The starting design is a nanobody that lies across several strands of the ORFA polypeptide from Clostridium.

Target: MKQDALITGVKKYNFKNNDGENVKGAKISYLIDESDTDGENITGYLPRQASIKDMSLISGLVELPGVYEINFKTVSGANNKEELKIIGIDFQKSCDFKNVFVG

Starting design: QVQLVETGGGLVQAGGSLRLSCAASGRSLSNYDIAWFRQAPGTEREFVALIVDFGATLYADSVKGRFVISRDNDKNMAYLQMNSLKSEDTAIYYCGADGFGRDPDLTSAEEYDYWGQGTQVTVSS

Predicted complex (target, then binder):
């Protein structure tokens, strides 16, 4: 499943486990063109997030914020629950985010 | 928004075991890092254990080798197995979830945006 997204940031894990090994991985924050409005308590587009173990997927996230195509793989868990895992992130176009603030 | 509820606390004798559960609703725990903290009266919340989305863990030195954190994303649950309990383990235990916090220190309570209401663990001698 492919999803166009505005990826707004990436945060790499920065800790060592009890065996002294660096934990590899990252989280991304992103928006999609799908409103999260729900009743009176939620309005607009809320940040979404995903964790990524394969650091090769985030090496191209040099243009942030930026528009990317995120490739998800659906996997079945126990009780037939669906889970989405990111298997690819492809740059689409730049986002002129800083000019949002210029009058 | 994720909502968390802790269960499994109670009174146990020193040397005993308890298993705490953290049930999530509203959103899947997939892509969240989960931690257990505890708080005794008159103290700040103390880090106990964490598990990131893909399973890497870290324990406070005071519980390493006695406690085991785990998660079951299919059931939207996290767990803390507490063995060889001591009176010093008496506290309210809180489950916290971190989506995309601004504090890079995952052992800091300020990194976690979502919290349960806590479950009391009392270890008697």

Residues are numbered sequentially along each chain, not by an antibody scheme. The binder's CDR1 meets target Y13, K27 and S51, its CDR2 covers target Y13, F15 and N18, and its CDR3 runs alongside target K11 and K27. All structures and outcomes here are computed, and none has been tested in the laboratory. Each round alters the parent, the best design so far.

Problem. What does D53->P in CDR2 do?

Solution. Predicted binding is stronger, and this design becomes the parent. Proline rests against target S51, as aspartate did. It may help by stiffening the loop or removing an unpaired charge. Nearby, binder N31 gains a hydrogen bond to that serine.

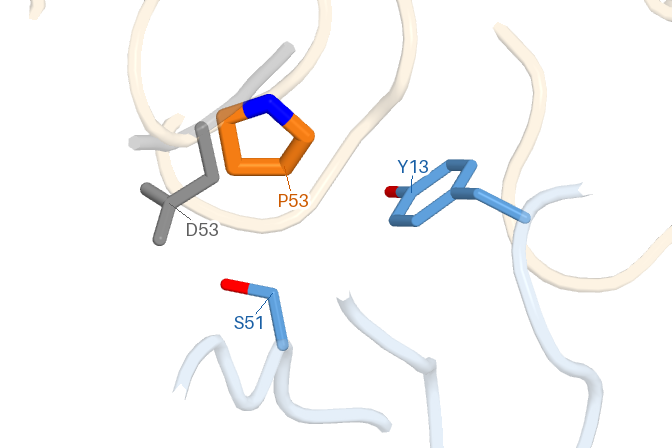
D53->P near target Y13 and S51, with the old side chain gray, the new one orange and target residues blue. Only one of the repeated predictions is pictured each time, with dashes for its possible hydrogen bonds; the description keeps to bonds found in a majority of the models.

Problem. How does R102->G in CDR3 fare?

Solution. The variant is a poorer predicted binder. Arginine only grazes target K11, and glycine makes no lasting contact, so the direct contacts explain little. Glycine may leave the loop too flexible.

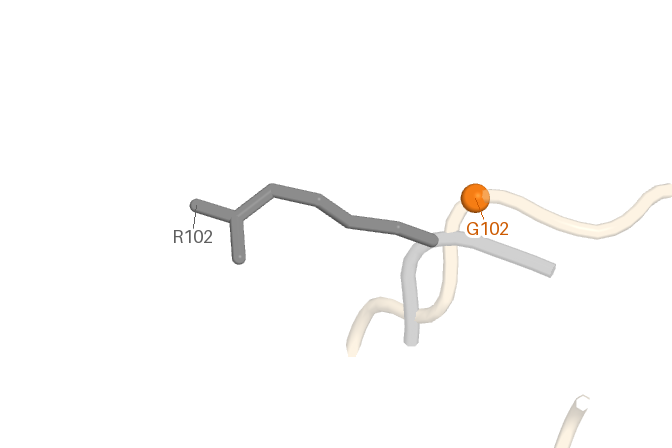
R102->G, with no target residue close enough to draw.

Problem. What follows from V52->L in CDR2?

Solution. Predicted binding is about the same, so valine stays. Both side chains sit against target Y13 and F15, an aromatic patch that apparently accepts either size.

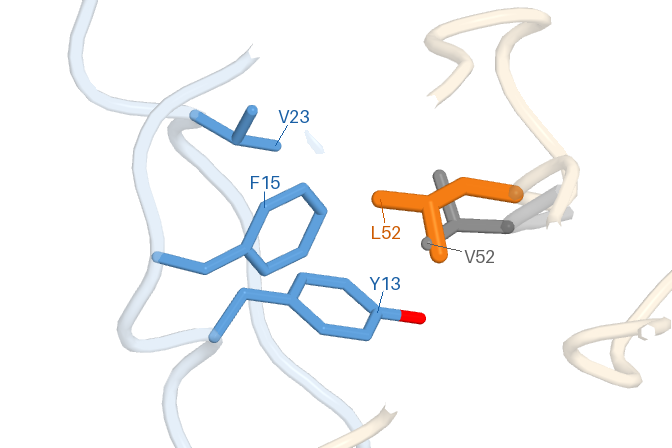
V52->L beside target Y13, F15 and V23.

Problem. What happens with G101->S in CDR3?

Solution. Predicted binding is weaker. Glycine's backbone hydrogen bonds to target K11, whereas serine hardly reaches it. Binder L50 also loses contact with target F15, so the cost may arise beyond the substituted position.

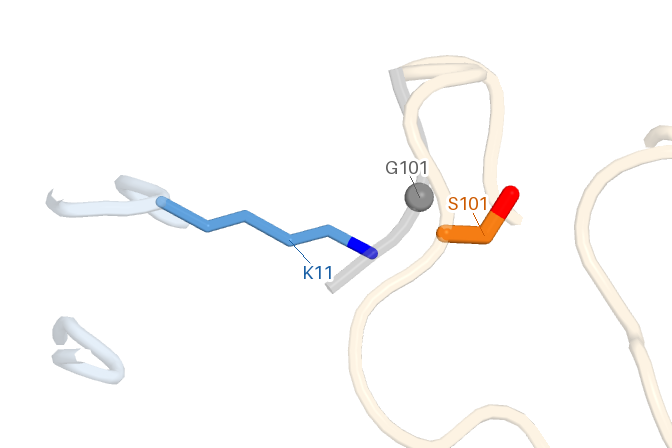
G101->S beside target K11.

Problem. How do D98->Q and D103->S act together in CDR3?

Solution. Predicted binding holds level, and neither is kept. Q98 trades a salt bridge with target K27 for a backbone hydrogen bond to it and a hydrogen bond to target K11. S103 retains the backbone bond to target K11. The new bonds may offset the lost charge pairing.

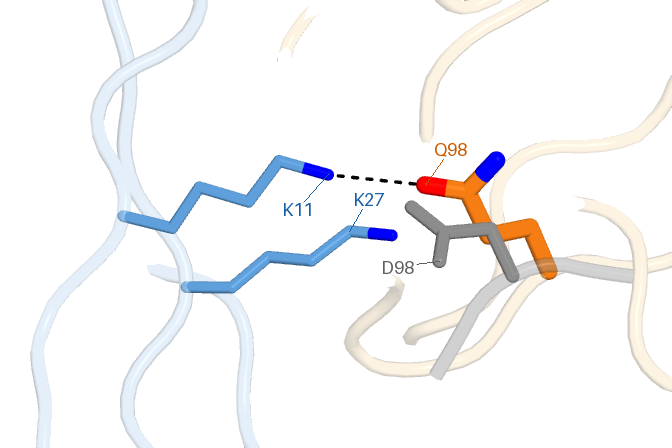
D98->Q beside target K11 and K27.

Problem. What comes of R102->K in CDR3?

Solution. This is neither a better nor a poorer predicted binder. Lysine, like glycine, has no stable contact with the target, yet it is tolerated. That suggests a long or basic side chain serves the loop itself.

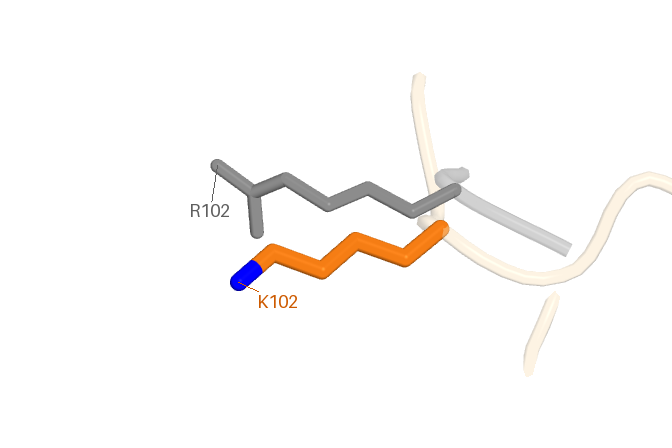
R102->K, with no target residue near enough to show.

Problem. What is the effect of F54->Y in CDR2?

Solution. It gives a poorer predicted binder. Phenylalanine lies against target Y13, V23, G25 and K53. Tyrosine shifts toward target S51, I52 and K53 and hydrogen bonds to their backbone, while binder D33 loses its contacts with target Y13. Satisfying the hydroxyl may cost more than the new bonds repay.

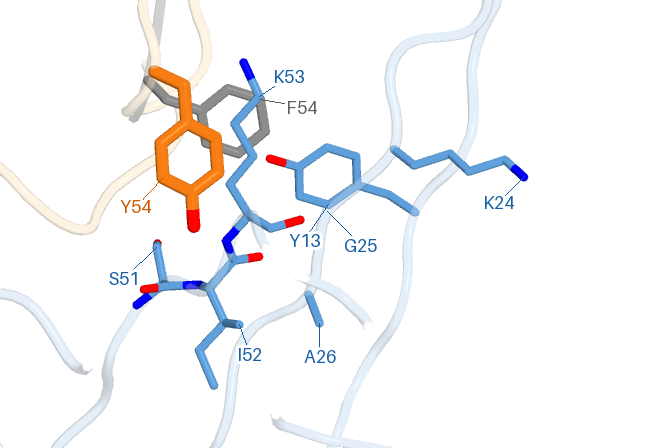
F54->Y among target Y13, G25, S51, I52 and K53.

Problem. Where does D33->I in CDR1 lead?

Solution. The result is a better predicted binder and the new parent. Isoleucine gives up a hydrogen bond to target Y13 and a salt bridge with target K27, keeping only the packing against Y13. Burying a carboxylate means stripping away its water, so a hydrophobic group plausibly suits this spot beside the ring better.

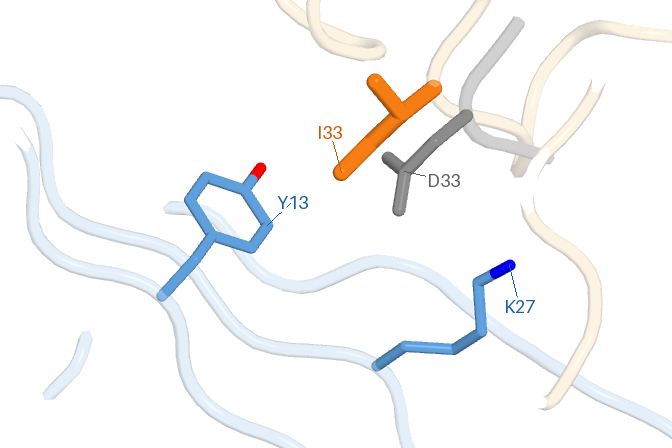
D33->I beside target Y13 and K27.

Problem. How does the design respond to G101->E in CDR3?

Solution. Predicted binding hardly moves, and glycine stays. Like serine, glutamate loses the backbone bond to target K11, so that loss alone cannot explain serine's result. Binder F100 gains packing against target K11 and K27, which may compensate.

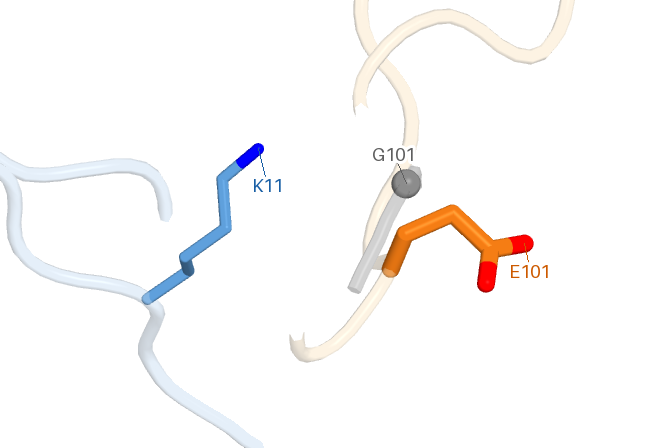
G101->E beside target K11.

Problem. What does L58->F in CDR2 bring?

Solution. Predicted binding is essentially unchanged. The ring keeps leucine's contacts with target F15 and N17 and extends to N18, but the wider coverage brings no evident benefit.

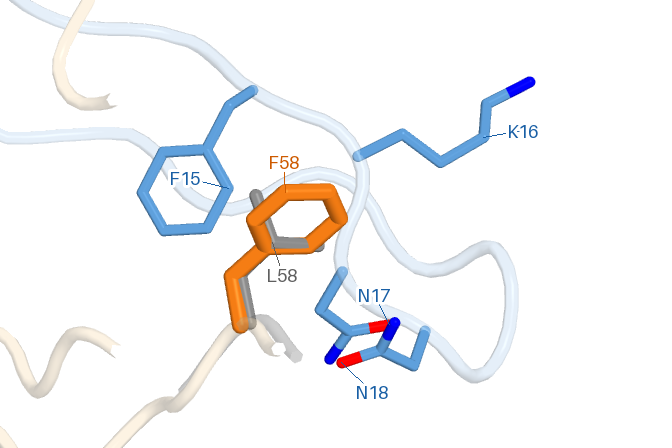
L58->F beside target F15, K16, N17 and N18.

Problem. What about S30->I in CDR1?

Solution. The variant is a comparable predicted binder. Serine has no persistent contact in this parent, while isoleucine leans on target E83. A hydrophobic group probably gains little from a charged neighbor.

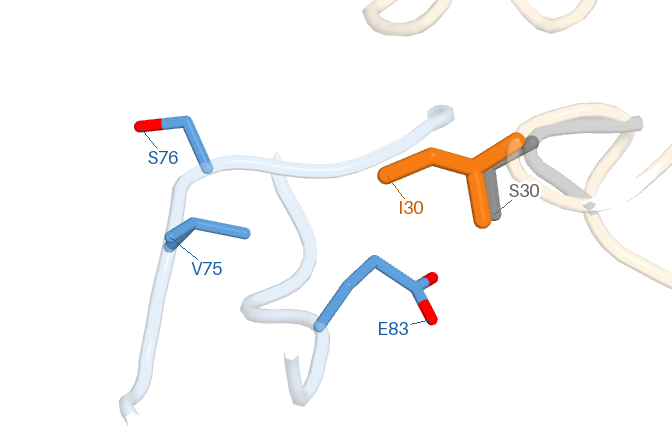
S30->I near target V75, S76 and E83.

Problem. How does Y59->F in CDR2 turn out?

Solution. Predicted binding stays much the same. Both residues lie against target N18 and hydrogen bond to it through their backbone, so the hydroxyl appears dispensable.

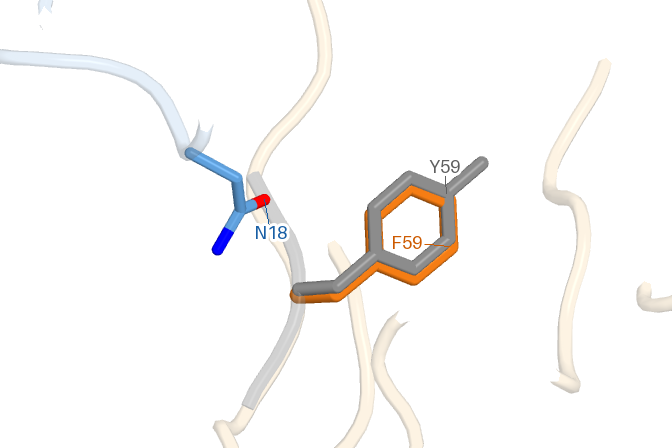
Y59->F beside target N18.

Problem. What results from combining G99->S and L106->R in CDR3?

Solution. Predicted binding is far weaker. Position 99 loses its backbone hydrogen bonds to target K11 and K27. Position 106 leaves target Y13 and F15 and puts a positive charge beside target K11. Lost packing, lost bonds and repulsion are all plausible causes, and this round cannot apportion the blame.

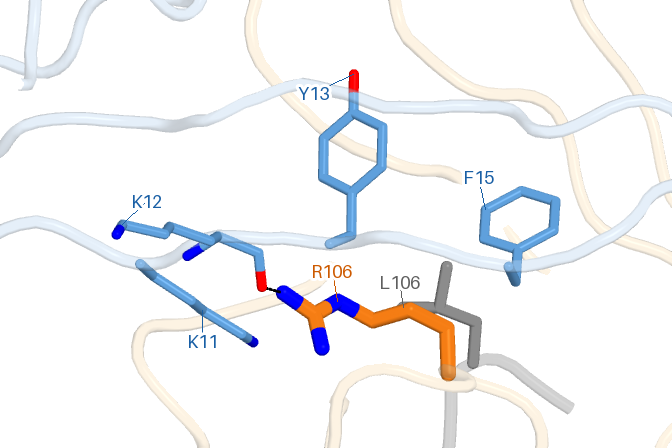
L106->R near target K11, K12, Y13 and F15.

Problem. What does E111->D in CDR3 do?

Solution. Predicted binding is on a par with the parent's. The shorter acid still forms the salt bridge with target K11, so reach seems not to be limiting.

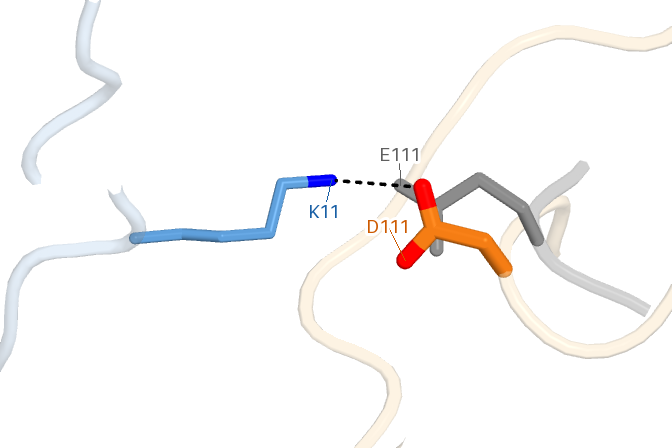
E111->D beside target K11.

Problem. How does T57->V in CDR2 fare?

Solution. It makes no real difference to predicted binding. These similarly shaped residues only brush target F15, N17 and N18, so swapping a hydroxyl for a methyl probably matters little.

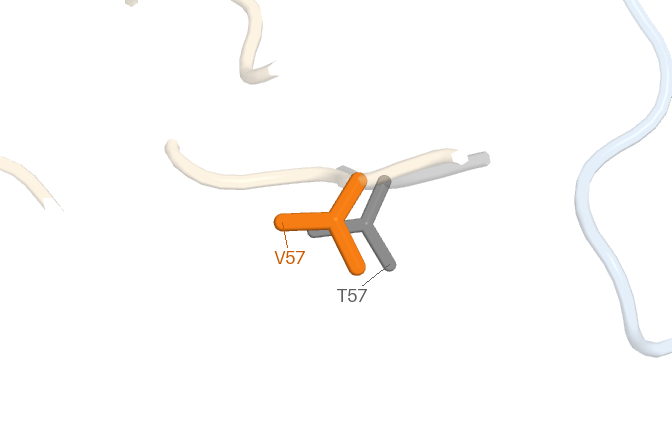
T57->V, with no target residue close enough to draw.

Problem. What happens when G99->D and F100->W are paired in CDR3?

Solution. Predicted binding is stronger, and both pass into the new parent. D99 drops glycine's backbone bond to target K11, keeps the one to K27, and adds a salt bridge with K27 and a hydrogen bond to Q49. In the parent, F100 touches target S29 and Q49, whereas W100 spreads over K11, K27, I28 and S29. An acid complements lysine's charge and a broad ring can cover its hydrocarbon stem, though neither substitution is tested alone.

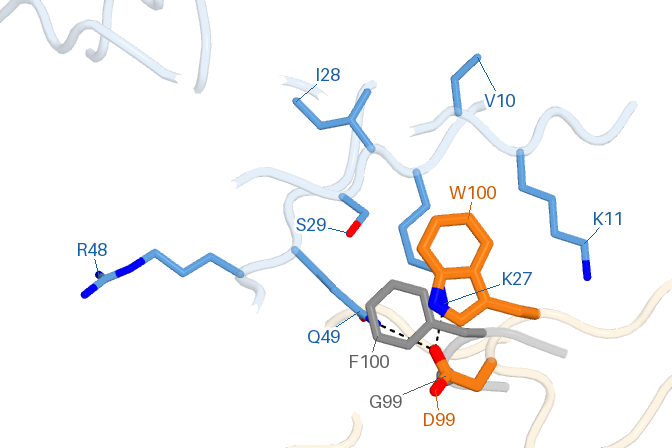
G99->D and F100->W among target V10, K11, K27, I28, S29 and Q49.

Problem. What follows from L50->W in CDR2?

Solution. The design is a poorer predicted binder. Tryptophan keeps leucine's contact with target F15 and adds V23, but binder V52 and L58 both lose their hold on F15. The bulky ring seems to crowd out its neighbors.

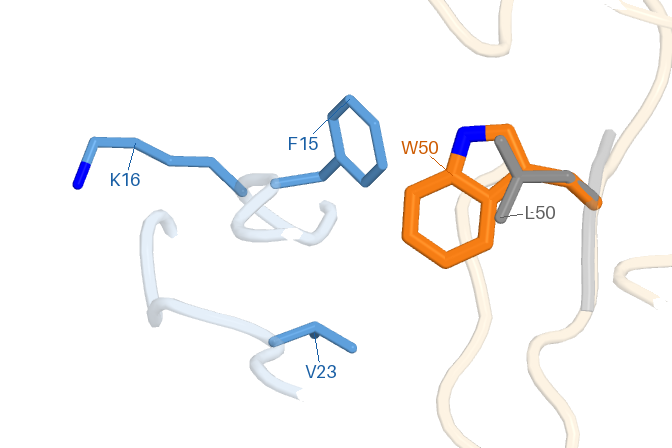
L50->W beside target F15, K16 and V23.

The best design overall carries D33->I, D53->P, G99->D and F100->W, and is a far better predicted binder than the start, with a confidently modelled interface.

Final design: QVQLVETGGGLVQAGGSLRLSCAASGRSLSNYIIAWFRQAPGTEREFVALIVPFGATLYADSVKGRFVISRDNDKNMAYLQMNSLKSEDTAIYYCGADDWGRDPDLTSAEEYDYWGQGTQVTVSS

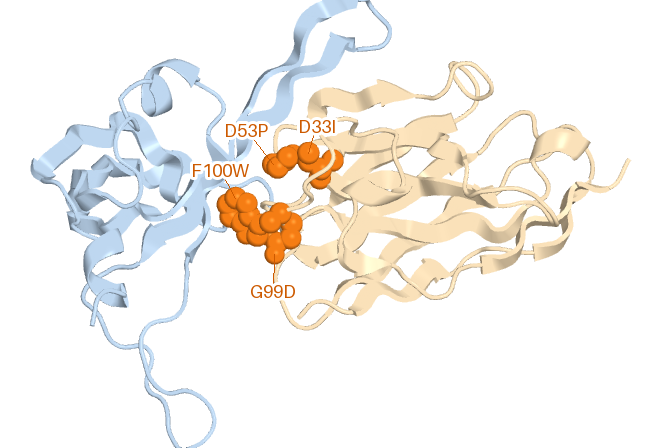
The final complex, with the target pale blue, the binder pale orange and side chains that differ from the start as orange spheres.

The predictions favor a binder that covers target Y13 and F15 with moderately sized hydrophobic side chains, here I33, L50, V52, L58 and L106. Beside target S51, they favor proline at binder position 53 and phenylalanine at 54. Around target K11 and K27, they favor acids at binder positions 98, 99 and 111, with tryptophan at 100 alongside D99, although losing the acids at 98 and 103 together is tolerated. Binder N31 and the backbone of Y59 add hydrogen bonds to target S51 and N18, respectively.

The predictions disfavor aspartate at binder position 33, tryptophan at 50, tyrosine at 54, serine at 101, glycine at 102 and, above all, serine at 99 combined with arginine at 106. Extra contacts alone are a poor guide: a side chain seems to help when it suits its partner's chemistry and leaves room for its neighbors.